The target was a ricin B lectin domain-containing protein from Penicillium.

Target sequence: MKTFVALGALVALCHSAFGLDEGAYTIGSASLQSNKILSVNEEDGKTLSFSPDNNDGSQAWRFTRVEFDNQRDFLINSTFSGGYINCGEQRDSPCVLGDEPQIFTAELVGDNSYELVSQPSGYFLRADGEKLQIAEWDQSPDEQFVLTQVDY

Starting minibinder: QSEEELEAAARRLIETLRKGGMPAAKEAVAEVLKELDPEDVARKTYEVVQKDKLPLALAEDLLRAMEEYVESQ

Predicted starting complex, target first:
Amino acid sequence: MKTFVALGALVALCHSAFGLDEGAYTIGSASLQSNKILSVNEEDGKTLSFSPDNNDGSQAWRFTRVEFDNQRDFLINSTFSGGYINCGEQRDSPCVLGDEPQIFTAELVGDNSYELVSQPSGYFLRADGEKLQIAEWDQSPDEQFVLTQVDY
Amino acid sequence: QSEEELEAAARRLIETLRKGGMPAAKEAVAEVLKELDPEDVARKTYEVVQKDKLPLALAEDLLRAMEEYVESQ
């Protein structure tokens, strides 16, 4: 069911807040400690880690809108392997690449800095050291990501 | 439905989602919406998120859970 006018109006106001364009991006941790970007292990095509930027396709991530009218919900896949990011549903579950996508909501929180929320679980992406997982929201820079558009 | 009662419900839903994820949130939504009007709870949820400067995604997730509950009735 739709919650009528009030919900529709509130959702519209939220979606009119600035959205992320479709395209390919590097995904960096907002934590100054990492200075690294999300990469897929080229040998297995599945394991994700943050590593220094080497201008490689294994570090470019395609964000595709789920629906025409929704500018915040995306599927994210590797431009290298084509696999989709999937973080399971349990708190602290690691993110890996596979055939089954998840919908992520991208919420702008600064200059090109976003929180990314896995829709099935409602948990937020977190950089934990060099790994990517889902976690409860804690306002940490580890849950904020700098998305820098690249040509792919 | 007093504003205080609605705010308490909204804060319960937000904390439940934050800690336990969507499975826990869906259970809490079902309990809350047996007593309170969905439109009022949804409105208050957005108000709390904005007031406390929480991620908007929390409100959107709860809205989806509320819509799912209402559609199942």

All structures and outcomes here were computed, and none was confirmed by experiment.

## Candidate 1

Lys19Arg + Leu56Lys ranked far worse than the starting design. Binder Lys19 had formed a salt bridge with target Glu136, while Leu56, in helix 4, lay against target Cys14 and Arg72. The mutant could not be placed reliably on the target. A lysine beside Arg72 may have been repelled, but this pair did not separate the two mutations.

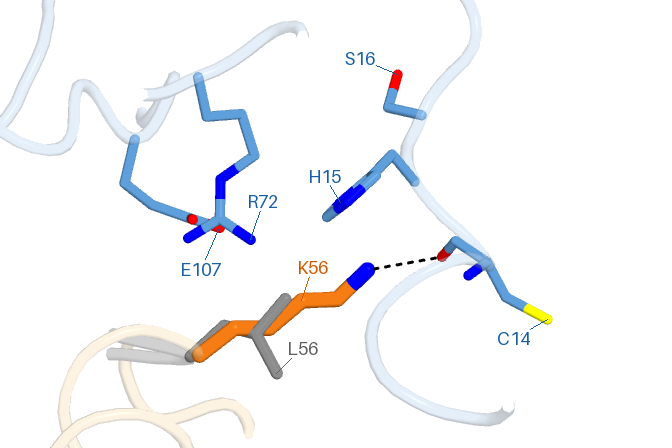
Leu56Lys near target Cys14, Arg72 and Glu107, with the old side chain gray, the new one orange and target residues blue. These views use one predicted model apiece and draw its polar contacts as dashes; the text counts only contacts that most of the models share.

## Candidate 2

Glu60Gly + Asp61Ala left predicted binding essentially unchanged and was not kept. Binder helix 4 lost the Glu60 salt bridge to target Arg72 and the faint contacts of Asp61. New packing of binder Tyr46 and Leu63 against target Leu10, Val11 and Leu13 may have compensated.

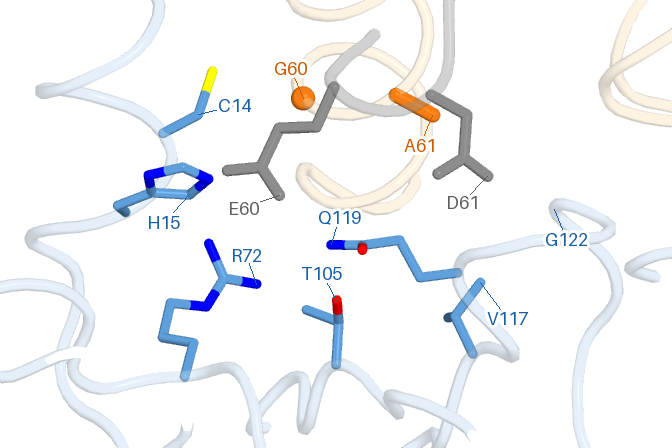
Glu60Gly + Asp61Ala with target Cys14, Arg72, Val117 and Gln119.

## Candidate 3

With Glu60Asn + Glu71Gln, predicted affinity fell. Binder position 60 traded its salt bridge for a hydrogen bond to target Glu107, and position 71 left target Met1. Binder Leu56 and Ala57 lost their backbone hydrogen bonds to Glu107, suggesting that the asparagine competed for that carboxylate.

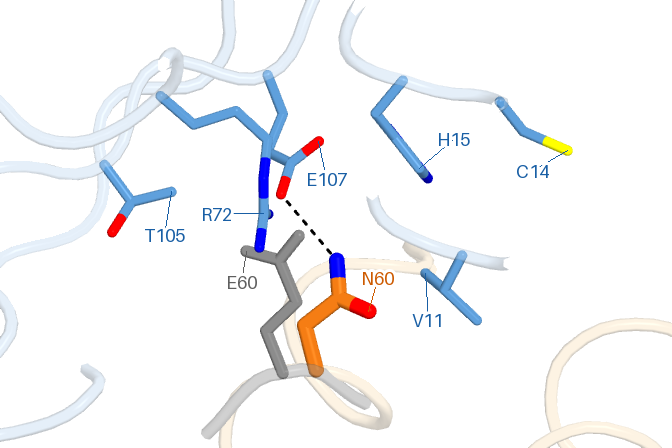
Glu60Asn with target Arg72, Thr105 and Glu107.

## Candidate 4

Ala57Leu brought a large predicted loss. The alanine, early in binder helix 4, had rested on target Val117. Leucine also reached target Thr105 and Phe124, but neighboring binder Leu56 lost its backbone hydrogen bond to target Glu107. The added bulk probably pushed the helix out of its close fit.

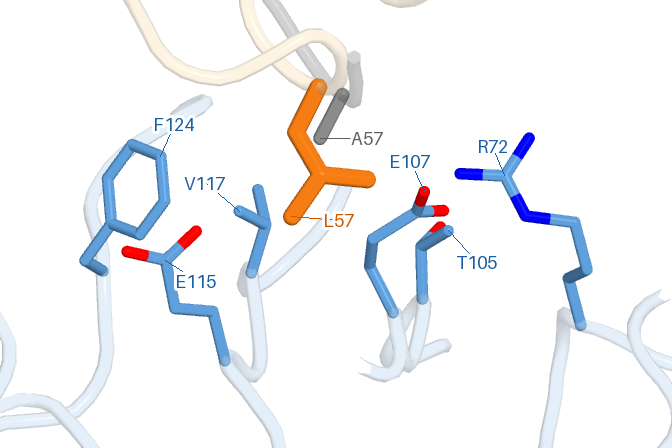
Ala57Leu among target Thr105, Glu107, Val117 and Phe124.

## Candidate 5

Met22Trp ranked far below the starting design. Met22, in binder helix 2, had covered target Pro120 and Ser121 and shared a backbone hydrogen bond with Ser121. No dependable complex emerged for the mutant, so a clash between the rigid indole and this loop remained only a plausible explanation.

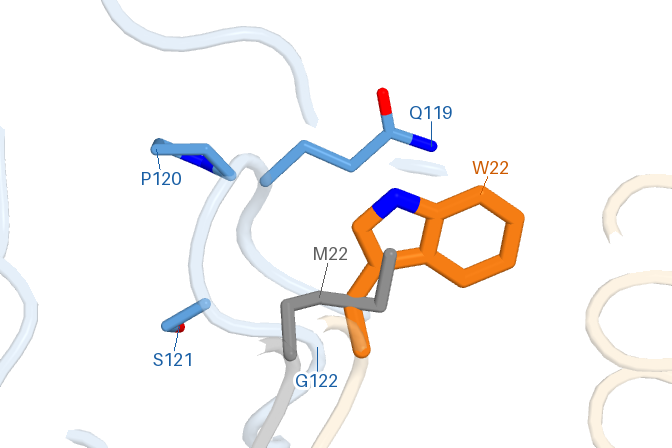
Met22Trp beside the target loop from Gln119 to Gly122.

## Candidate 6

Asp61Asn improved predicted binding and became the best design so far. Both side chains at this helix 4 position only grazed target Val117, Gln119 and Gly122, so the contacts did not explain the gain. A neutral amide may be easier to shield from water than an unpaired carboxylate.

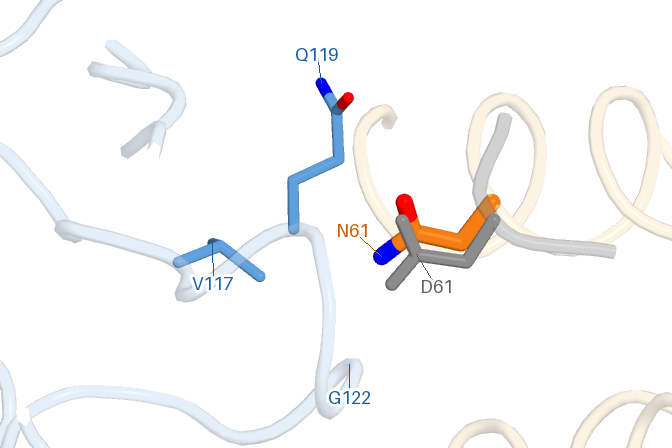
Asp61Asn with target Val117, Gln119 and Gly122.

## Candidate 7

Added to the Asp61Asn design, Met22Asn ranked worse. The asparagine made hydrogen bonds to the backbone of target Gln119 and Pro120 but gave up methionine's packing against the proline, and binder Arg64 came away from Gln119. The polar bonds apparently did not repay the lost nonpolar contact.

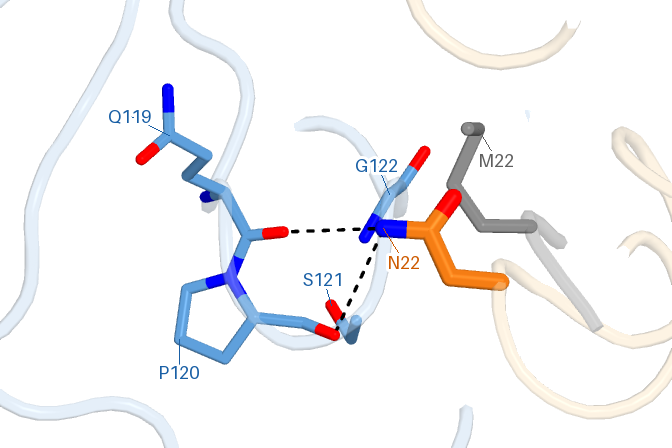
Met22Asn beside target Gln119, Pro120 and Ser121.

## Candidate 8

Glu39Thr + Arg64Gln reduced predicted binding. In binder helix 3, threonine only brushed target Phe4, where glutamate had packed. In helix 4, glutamine lost arginine's salt bridge to target Asp73 and its contact with Gln119. Binder Lys19 and Met22 also lost interactions, so the cost may have been spread across the interface.

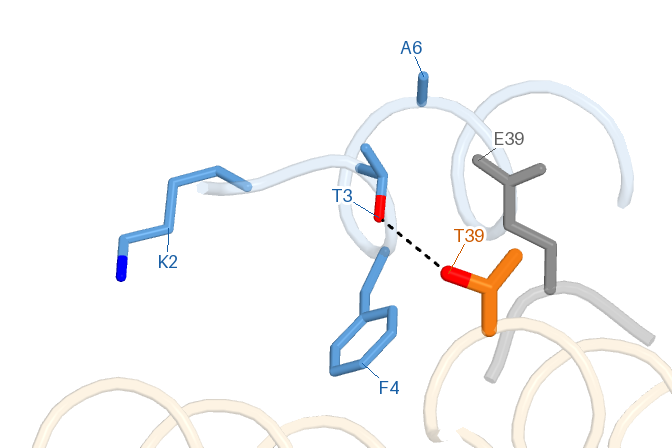
Glu39Thr near target Thr3 and Phe4.

## Candidate 9

Glu39Trp + Glu67Gln ranked about level with the best design so far and was not carried forward. The tryptophan spread over target Thr3, Phe4 and Leu7, while binder position 67 stayed against Phe4. Covering more of the target's N-terminal segment seemed to offer little.

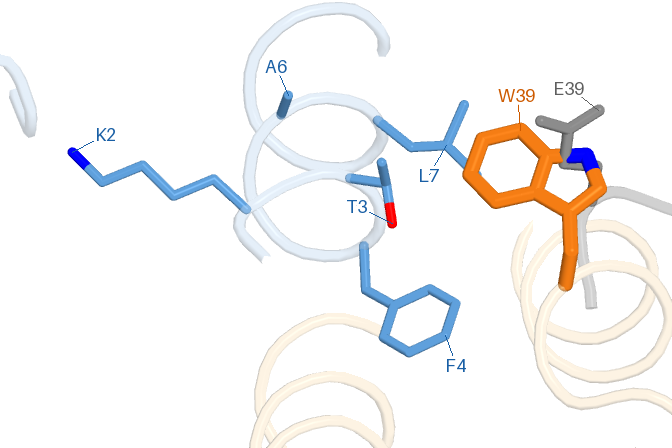
Glu39Trp with target Thr3, Phe4 and Leu7.

## Candidate 10

Predicted affinity fell sharply with Gly20Arg + Arg64Gly. Position 20, ending binder helix 1, lost its backbone hydrogen bond to target Tyr123, and position 64 lost target Asp73 and Gln119. Binder Ala57 also left target Val117. Removing glycine could have strained the turn, and adding one could have loosened helix 4; neither effect was isolated.

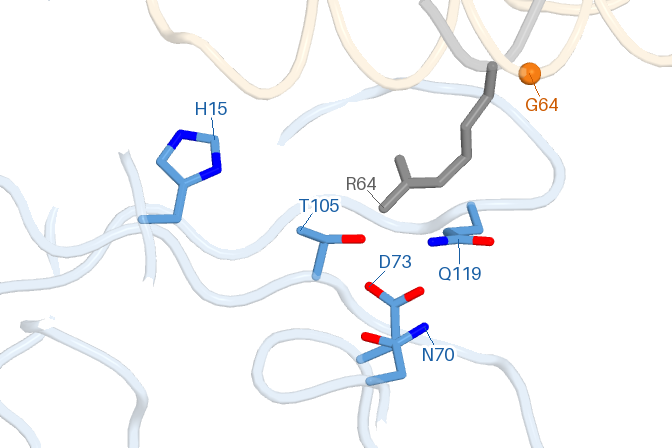
Arg64Gly near target Asp73 and Gln119.

## Candidate 11

Lys19Gln + Glu60Gln gave a predicted loss. Both salt bridges disappeared, from binder Lys19 to target Glu136 and from binder Glu60 to target Arg72, as did the hydrogen bond from Glu60 to target His15. Neutral amides probably could not replace this combined charge pairing, although Gln19 still bonded through its backbone.

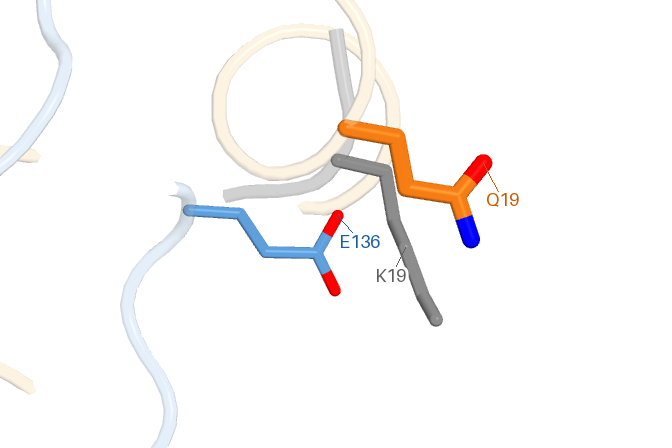
Lys19Gln beside target Glu136.

## Candidate 12

Glu67Arg made no appreciable difference to the ranking and was not kept. The glutamate, late in binder helix 4, had touched target Phe4, whereas arginine found no lasting partner. Tolerance of a charge reversal suggested that this position contributed little.

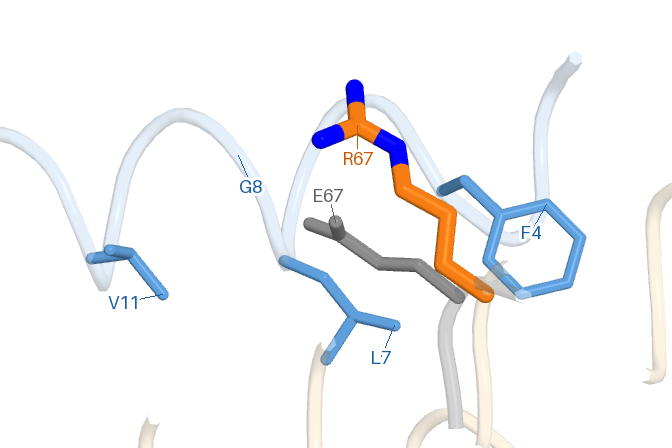
Glu67Arg near target Phe4, Leu7 and Val11.

## Candidate 13

With Lys19Arg alone, predicted binding was about the same, and lysine stayed. The salt bridge to target Glu136 vanished, while the binder backbone bonded to target Arg91 and Tyr123. That bridge therefore looked dispensable, pointing to Leu56Lys as the likelier problem in candidate 1, although that candidate lacked Asp61Asn.

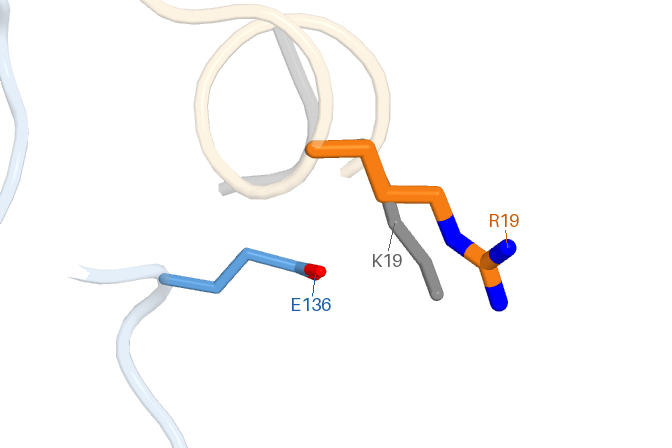
Lys19Arg beside target Glu136.

## Candidate 14

Ala57Ser + Ala59Tyr ranked worse. Serine added hydrogen bonds to target Arg72 and Glu107, and tyrosine, at a helix 4 position previously out of contact, skimmed target Leu7 and Gly8. Binder Arg18 lost its packing against target Trp137. Either a buried hydroxyl or the bulky ring might have disturbed the fit.

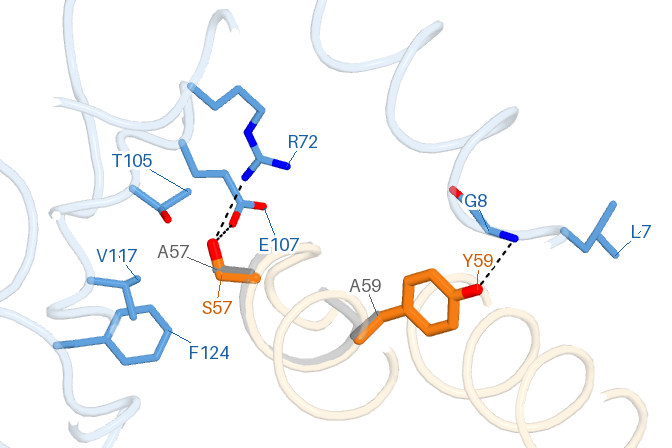
Ala57Ser + Ala59Tyr with target Leu7, Gly8, Arg72 and Glu107.

## Candidate 15

Predicted affinity held roughly steady with Arg18Asn + Tyr46Phe, which was not retained. In binder helix 1, asparagine lost the salt bridge to target Glu136 but still lay against Trp137 and bonded to its backbone, which may have sufficed. Binder position 46 had no stable target contact with either ring.

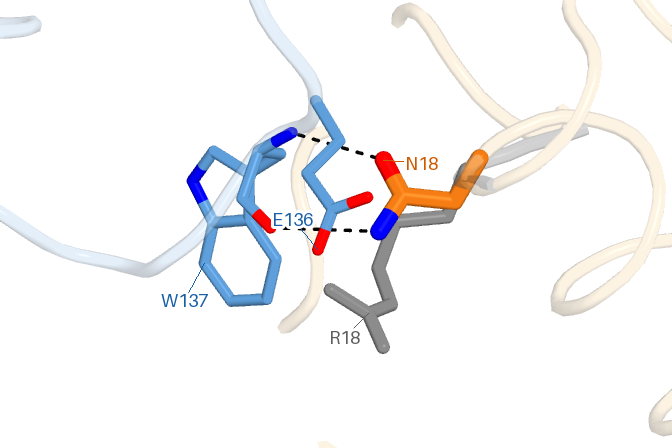
Arg18Asn with target Glu136 and Trp137.

## Candidate 16

Leu56Phe + Asn61Gln lowered predicted affinity. Phenylalanine kept the backbone bond to target Glu107 and reached His15, while glutamine settled against target Gly122. These added contacts did not account for the loss; one or both larger side chains may have fitted awkwardly.

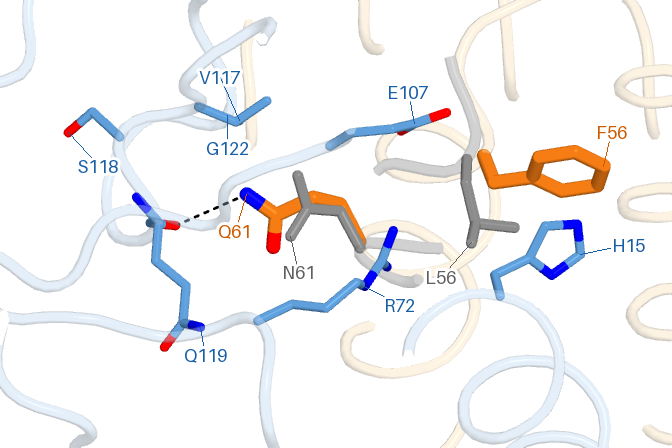
Leu56Phe + Asn61Gln with target His15, Glu107 and Gly122.

## Candidate 17

Leu58Phe + Met66Ile produced a predicted gain and joined Asp61Asn in the best design so far. In binder helix 4, Leu58 had met only target Phe124, whereas phenylalanine also reached Trp137, plausibly suiting this aromatic patch. Position 66 moved from target Phe4 to Leu7.

Binder Tyr46 and Glu60 gained packing against the target helix, though Glu60 also approached the like-charged target Asp73, and the Lys19 salt bridge and other Phe4 contacts were lost. Better hydrophobic packing probably outweighed these costs, but neither mutation was tested alone.

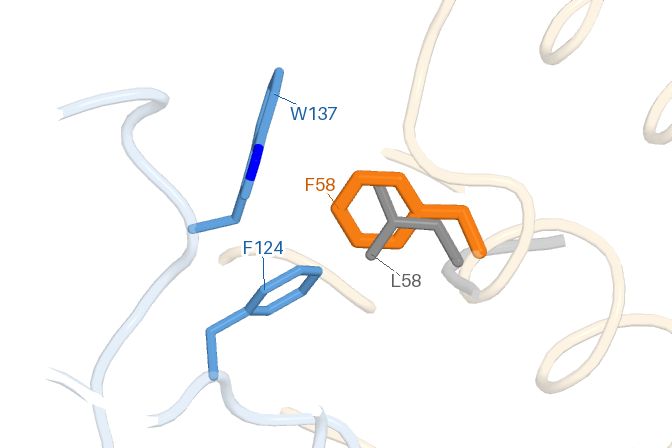
Leu58Phe with target Phe124 and Trp137.

## Candidate 18

Pro55Lys ranked worse than the triple mutant. In the binder loop before helix 4, lysine kept proline's contacts with target Glu107, Phe124 and Trp137 and added a salt bridge to Glu115. Proline's rigidity may have mattered more, by holding the following backbone in position for Glu107.

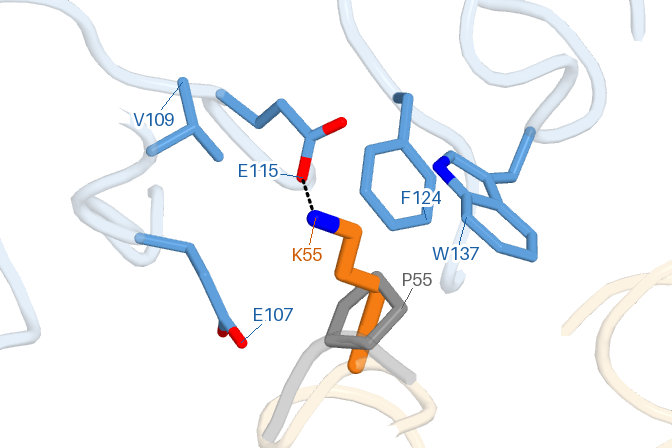
Pro55Lys among target Glu107, Glu115, Phe124 and Trp137.

## Final design

The best design overall carried Leu58Phe + Asp61Asn + Met66Ile. It ranked far better than the start, with a confidently predicted interface.

Final sequence: QSEEELEAAARRLIETLRKGGMPAAKEAVAEVLKELDPEDVARKTYEVVQKDKLPLAFAENLLRAIEEYVESQ

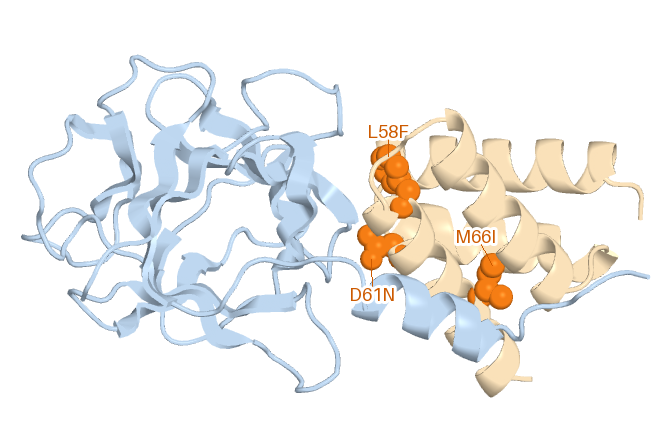
The final complex, with the target pale blue, the binder pale orange and side chains that differ from the start as orange spheres.

## What the predictions favored

The predictions favored a close fit at the start of binder helix 4: proline at 55, leucine at 56 and a small alanine at 57, with the backbone of 56 and 57 bonded to target Glu107. Phenylalanine at 58, against target Phe124 and Trp137, was favored together with isoleucine at 66, which joined binder Tyr46 and Leu63 on the target's hydrophobic helix. Position 61 did best with a compact, neutral asparagine.

Binder residues 19 to 21 held target Tyr123 through their backbone, and flexible, nonpolar Met22 suited target Pro120 and Ser121. Gly20, Glu60 and Arg64 looked worth keeping, though the evidence came from paired mutations, and one pair lacking Glu60 was tolerated. Individual salt bridges to target Glu136 appeared optional.

The predictions argued against bulk at 57, tryptophan or asparagine at 22, lysine at 55 and probably lysine at 56. Extra contacts alone were a poor guide, since several candidates gained them and still ranked worse.